The target is a bacterial site-specific DNA-methyltransferase (adenine-specific).

Target sequence: MADIYYRPDKFTQDMVAQMQGNIKTDRSPEDLLFQVLLDWGVDLTLPVGRETIKGNEVFFVDGNALAACFAKNGEVTEDFCKELAKREPLRIVFRDAGFKDDSVKINIQQIFKLMSPHTEVKTI

Starting minibinder: SLAELVRRIARLLRRGERDKDRVLRLAGLPEEGRRLIMEAFPDESIKEVVVLIAMVHREQRAQ

Structure prediction before any mutation:
């Protein structure tokens, strides 16, 4: 028999404090990840893993289904992307600022076409 | 659960709803919880709020 007492879904002051703490923490990359997932209609509650690959932090959502690297200042290199392509993600997201120039960006797209041709490469 | 709340809010956002109080109400958050969020996050958009809720959910699962 279902419990007929309605309890309000409490956003208790503890939960609100956690949310406020997350604003104050430097969580810029995680904030960006969740904004991307929201905009793309990806379930925000899927498991998120983090790895450091060649010095860059990479988020993996739902295993290797989506990879995201928000490195900037030209830190997304061809060697780094060769390691990422071995993971064969279905989608991968980079920041445009992560590429040193348009030549590097084009080369990275070719790396994925060769090594993981089904990977959808996106930039933000 | 927080996960279902997050999913309901995300669906409302995809439909174009942007009013923070309305979205929280339609997603099933009772008046007390809505008031706490509206008072604590007056300058944050509903998109920012749902991201913060998702982070709390993720932090709770990671323990």
């Amino acid at each position: 028999m279902a419990d007929i007492y309605y309890r309000p879904d409490k956003f208790t002051q503890d939960m609100v404090a956690q949310m406020q703490g997350n604003i104050k923490t430097d969580r810029s990359p995680e904030d960006l990840l969740f904004q991307v997932l929201l905009d793309w209609g990806v379930d925000l509650t899927l498991p998120v893993g983090r790895e450091t690959i060649k010095g860059n932090e990479v988020f993996f959502v739902d295993g290797n289904a989506l990879a995201a690297c928000f490195a900037k200042n030209g830190e997304v290199t061809e060697d780094f992307c060769k390691e990422l392509a071995k993971r064969e993600p279905l989608r991968i997201v980079f920041r445009d600022a992560g590429f040193k120039d348009d030549s590097v960006k084009i080369n990275i797209q070719q790396i994925f076409k060769l090594m993981s041709p089904h990977t959808e490469v996106k930039t933000i | 659960s927080l996960a279902e709340l997050v999913r309901r809010i995300a669906r409302l956002l995809r439909r174009g709803e942007r009013d923070k109080d309305r979205v929280l109400r339609l997603a099933g958050l009772p008046e007390e919880g809505r008031r706490l969020i509206m008072e604590a996050f007056p300058d944050e958009s509903i998109k920012e709020v749902v991201v913060l809720i998702a982070m709390v959910h993720r932090e709770q699962r990671a323990q």

Every structure and outcome here is a computed prediction, with no experiment to confirm it.

What happens when the binder's Ala10, which only grazes target Leu38 from helix 1, takes the swap Ala10Gln? The design scores far above the starting one and becomes the baseline. Gln10 rests against target Leu38 and Leu44 and hydrogen-bonds to the backbone of Val42 and Leu44. The longer side chain probably fills open space while its amide anchors the helix to the target's main chain.

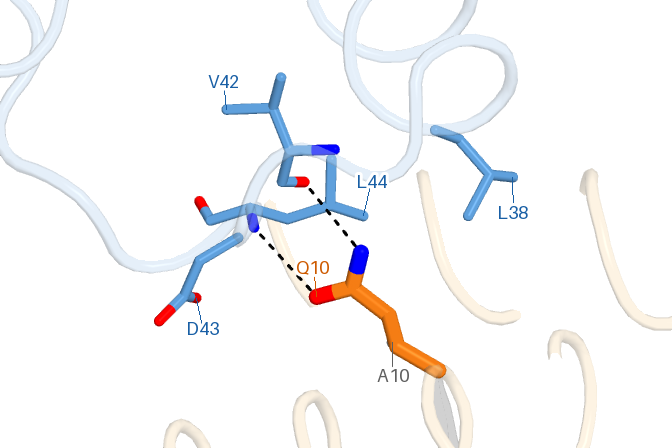
Ala10Gln, with the old side chain in gray, the new one in orange, and target Leu38, Val42, Asp43 and Leu44 in blue. Dashes in these pictures mark polar contacts in a single prediction; the text counts only contacts that most of the models share.

Binder Ala54, in helix 4, sits against target Phe34 and Leu44, so what does Ala54Leu do? It scores far below the baseline. Leucine keeps both neighbors, but binder Leu13, Val51 and Met55 lose contacts, suggesting that the extra bulk wedges the surfaces apart.

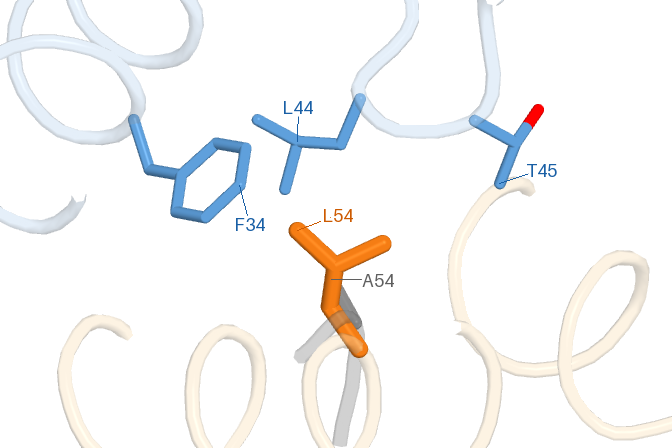
Ala54Leu beside target Phe34, Leu44 and Thr45.

How does Val6Ile fare in helix 1, where the binder's valine touches target Leu44 and Thr45? Scoring above the baseline, it is carried forward. Isoleucine meets the same residues, and binder Leu29 picks up target Phe11. One more carbon may make the existing fit snugger.

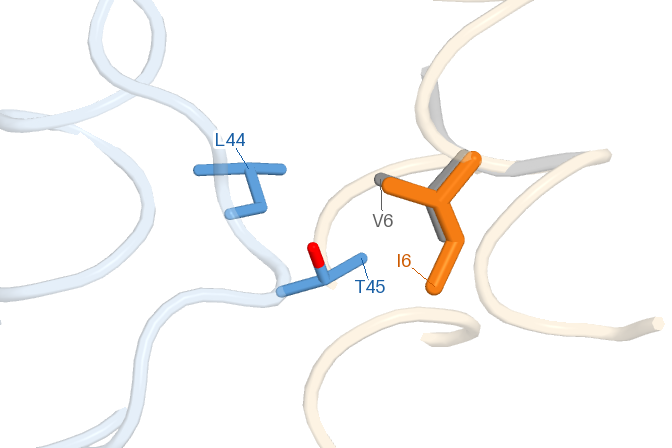
Val6Ile next to target Leu44 and Thr45.

In helix 3, binder Leu36 leans on target Thr12; what comes of Leu36Val? The design scores about level with the baseline, which stays as it is. Valine still reaches Thr12, so this contact seems to tolerate a shorter side chain.

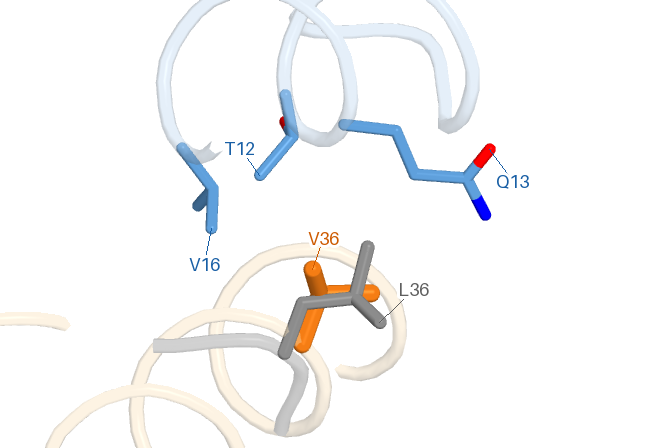
Leu36Val with target Thr12, Gln13 and Val16.

The binder's loop residue Phe41 covers target Val16, Met19, Gln20 and Ile23, while its Leu52, in helix 4, shares Met19 and Ile23. What if Phe41Trp and Leu52Asp are made together? The pair scores far below the baseline. Trp41 keeps the same partners, whereas Asp52 loses Ile23 and lies near the target's negative Asp31. An acid in this greasy patch is a plausible cause, though the two swaps are not separated.

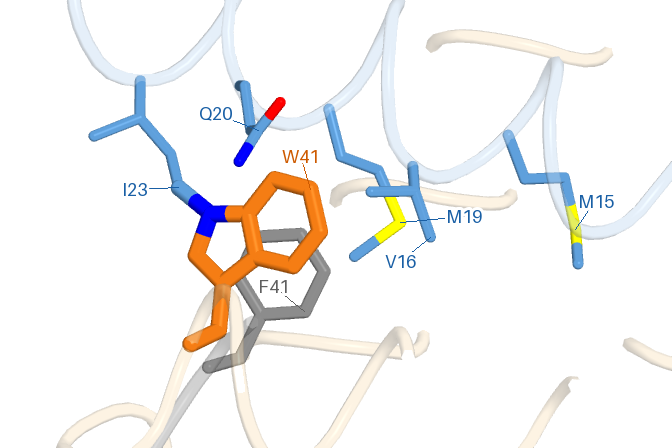
Phe41Trp among target Met15, Val16, Met19, Gln20 and Ile23.

What about Arg7Pro in helix 1, where the binder's arginine forms a salt bridge with target Asp43 and a hydrogen bond with Thr45? This one scores below the baseline. Proline makes neither bond and only brushes Thr45, which binder Ala3 also lets go. The missing polar contacts likely matter, and proline may strain the helix too.

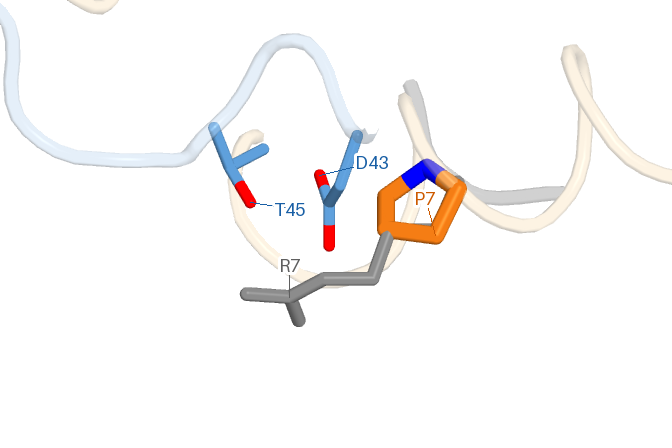
Arg7Pro facing target Asp43 and Thr45.

With binder Met55 reaching from helix 4 to target Asn22, Asp31 and Phe34, where does Met55Val land? It scores below the baseline. Valine holds only Phe34, apparently being too short to span the site.

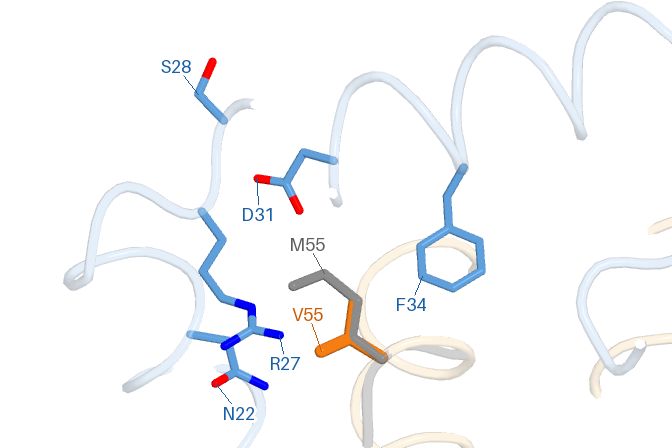
Met55Val near target Asn22, Asp31 and Phe34.

Farther along helix 4, binder His57 touches target Thr45, and binder Gln60 skims target Met15 and Gln18. How do His57Phe and Gln60His do in combination? Together they score below the baseline. Phe57 stays against Thr45 and His60 gains a hydrogen bond to Gln18, so the contacts leave the drop unexplained.

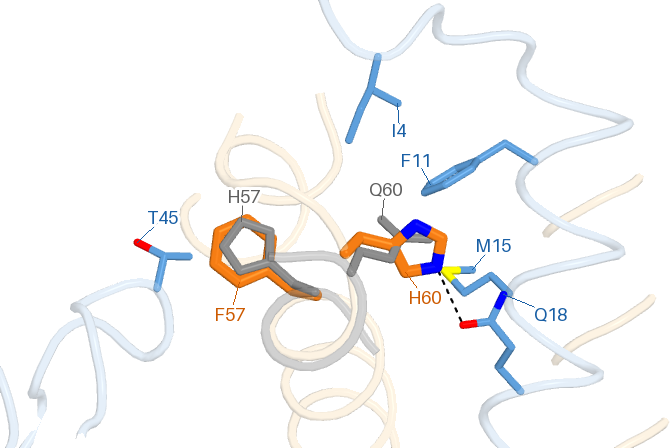
Gln60His and His57Phe, with target Met15, Gln18 and Thr45.

Binder Arg7 bonds to target Asp43 and Thr45, and binder Gln10 to the target backbone at Val42 and Leu44; what follows from Arg7Leu with Gln10Val? The result scores far below the baseline. Leu7 hardly reaches Thr45, Val10 merely rests on Leu44, and the binder shifts position. Neither side chain can hydrogen-bond, which probably loosens helix 1, though each swap's share is unknown.

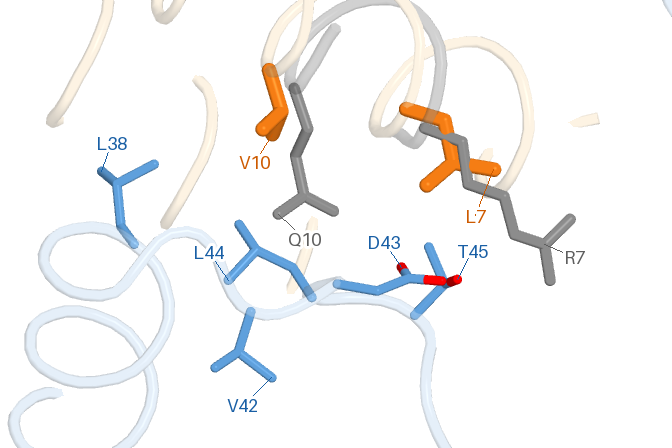
Gln10Val and Arg7Leu alongside target Leu38, Val42, Asp43, Leu44 and Thr45.

And what does Arg7Gln do to that same link with target Asp43 and Thr45? It scores roughly even with the baseline, so arginine stays. Gln7 hydrogen-bonds to both residues. Set beside the proline and leucine designs, this suggests that polar bonding matters more here than a positive charge.

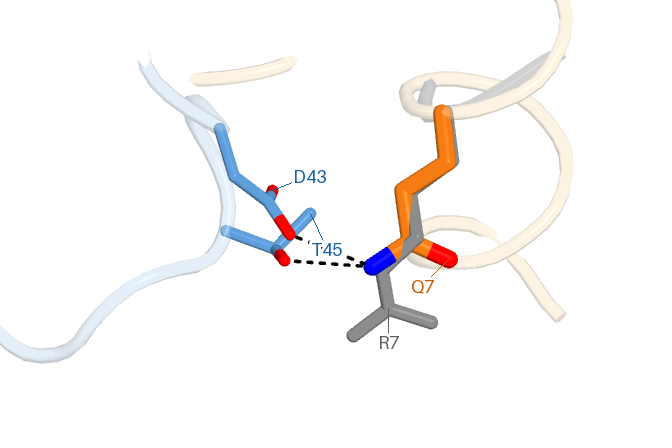
Arg7Gln opposite target Asp43 and Thr45.

Back at binder Met55, nestled among target Asn22, Asp31 and Phe34, what is the effect of Met55Arg? The design scores far below the baseline. Arginine keeps Asn22 and forms a salt bridge with Asp31 but leaves Phe34. Since valine retains Phe34 and suffers less, a charge pair seems a poor trade for contact with that ring.

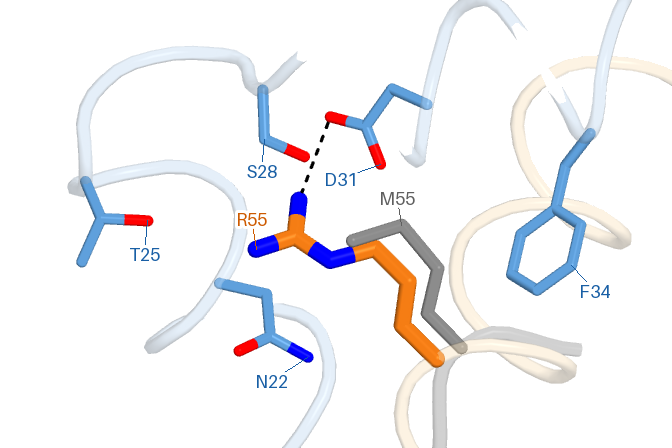
Met55Arg amid target Asn22, Asp31 and Phe34.

How does the binder take Pro30Ile, at a loop proline that lies against target Tyr6? It scores far below the baseline, and the prediction cannot place it reliably on the target. Proline's rigidity may hold the loop in shape, but there are no trustworthy contacts to check that against.

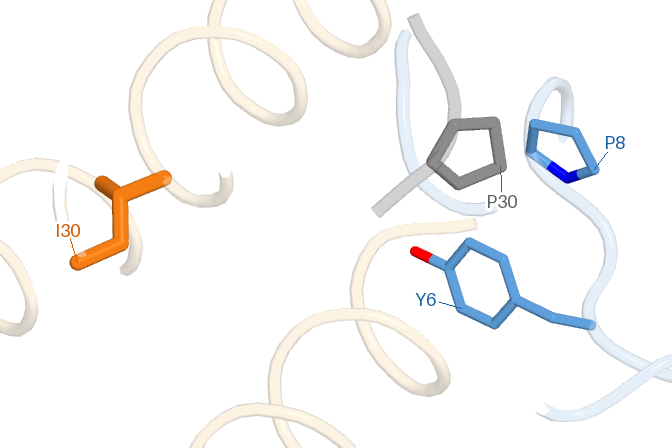
Pro30Ile overlaid on the baseline's pose, with target Tyr6 and Pro8.

What results from Phe41Gln, given that the binder's ring spans target Val16, Met19, Gln20 and Ile23? This swap scores far below the baseline, with no dependable binding arrangement predicted. A polar amide is presumably a poor substitute for a broad ring on this largely hydrophobic helix face.

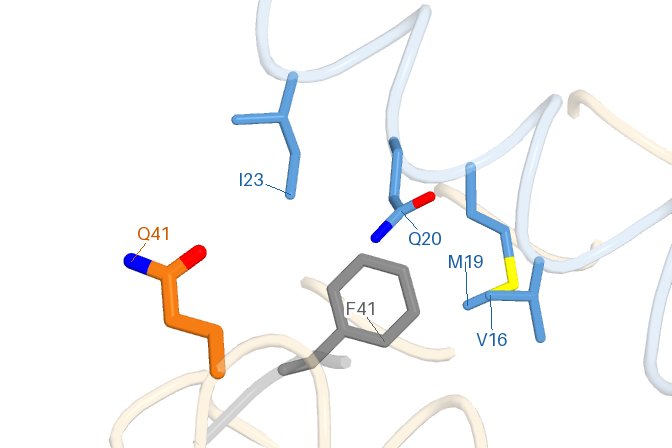
Phe41Gln superimposed on the baseline's pose, with target Val16, Met19, Gln20 and Ile23.

Binder Leu52 presses on target Met19 and Ile23, so how does Leu52Gly turn out? It scores far below the baseline, and the binder's placement becomes uncertain. Glycine likely leaves a hollow and makes helix 4 floppier. The earlier aspartate design is also consistent with a need for hydrophobic bulk here.

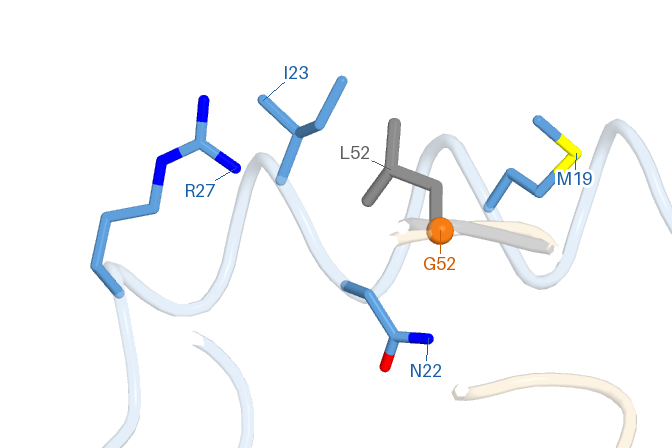
Leu52Gly set onto the baseline's pose, with target Met19, Asn22, Ile23 and Arg27.

In helix 1, binder Leu13 touches target Leu38, while binder Met55 meets target Asn22, Asp31 and Phe34. What do Leu13Trp and Met55His yield together? They score below the baseline. Trp13 keeps Leu38, and His55 contacts target Asn22, Arg27, Glu30 and Phe34 while hydrogen-bonding to Asp31. With gains and losses elsewhere too, the contacts offer no clear explanation, and neither swap can be singled out.

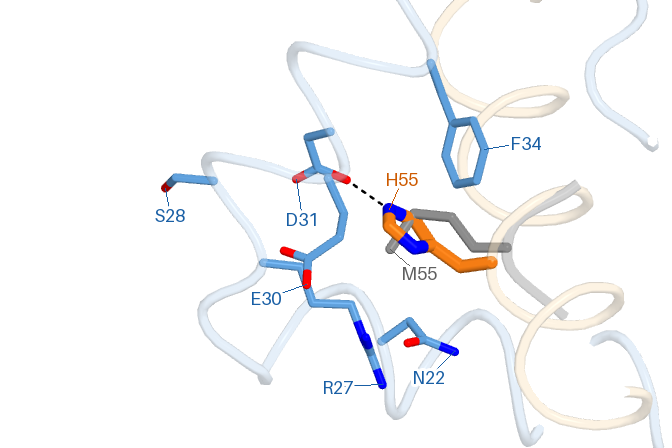
Met55His surrounded by target Asn22, Arg27, Glu30, Asp31 and Phe34.

The binder's Glu32, in helix 3, has no lasting target contact, and its Glu48, in helix 4, just brushes target Arg27. Where does Glu32Ala with Glu48Arg come out? The design scores above the baseline, and both swaps are kept. Ala32 settles against target Arg7 and Pro8, while Arg48 forms a salt bridge with target Asp31 despite lying near the positive Arg27. The gain could come from the new packing, the charge pair or both.

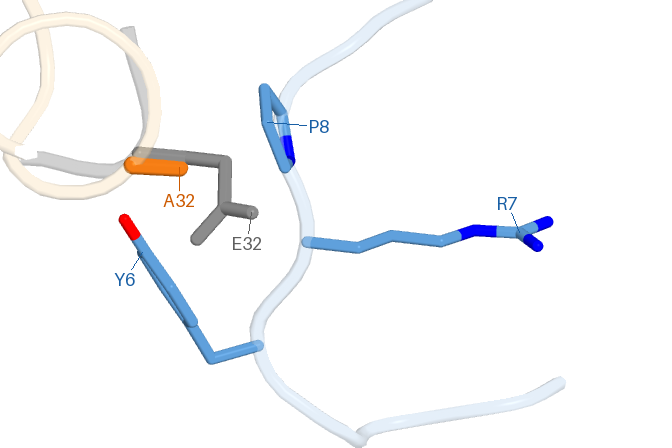
Glu32Ala beside target Tyr6, Arg7 and Pro8.

What happens with Arg58Trp in helix 4, where the binder's arginine lies along target Phe34 and Val48? It scores above the baseline and is adopted. Tryptophan keeps both contacts, adds target Glu30 and Arg50, and hydrogen-bonds to the backbone of Val48. Its broad ring probably fills this site better while still offering a hydrogen-bond donor.

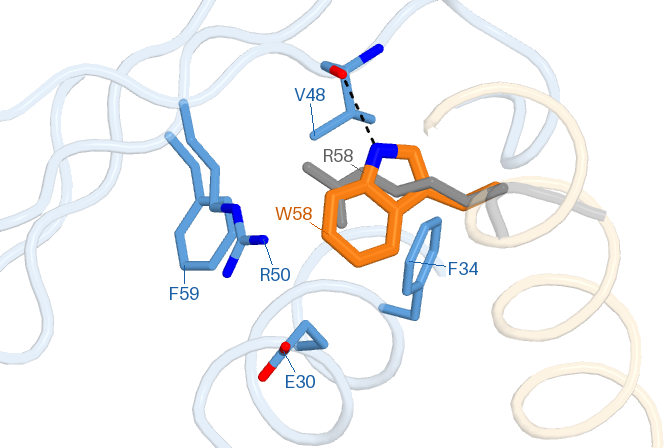
Arg58Trp among target Glu30, Phe34, Val48, Arg50 and Phe59.

That design is the best overall. It carries Val6Ile, Ala10Gln, Glu32Ala, Glu48Arg and Arg58Trp, scores far above the start, and has a confidently predicted interface.

Final minibinder: SLAELIRRIQRLLRRGERDKDRVLRLAGLPEAGRRLIMEAFPDESIKRVVVLIAMVHWEQRAQ

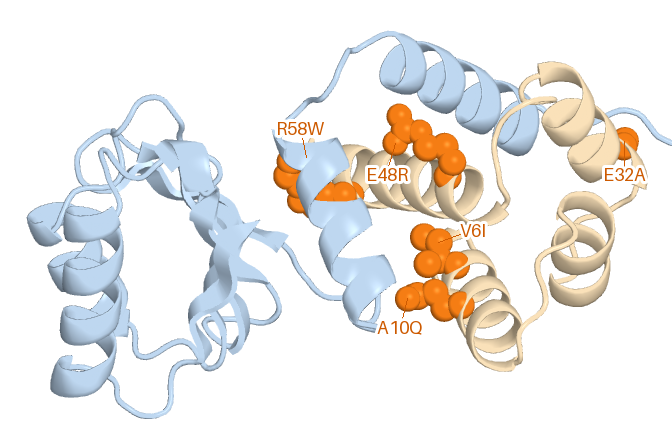
The whole final complex, with the target in pale blue, the binder in pale orange, and side chains that differ from the start as orange spheres.

The predictions favor a binder that covers the target's hydrophobic patches and adds well-placed hydrogen bonds. On helix 1, that means isoleucine at position 6, glutamine at 10 to engage the target backbone at Val42 and Leu44, and arginine or glutamine at 7 for target Asp43 and Thr45. The target face bearing Met19 and Ile23 is best served by binder Phe41 and Leu52. Around target Phe34, the preferred binder residues are a small alanine at 54, a long, uncharged methionine at 55 and a tryptophan at 58. Alanine at 32 and arginine at 48 are favored as a pair, proline is preferred at 30, and position 36 accepts leucine or valine.

The same predictions argue against crowding binder position 54, shortening or charging 55, stripping hydrophobic bulk from 41 or 52, putting isoleucine at 30, and giving up the hydrogen bonds at 7 and 10.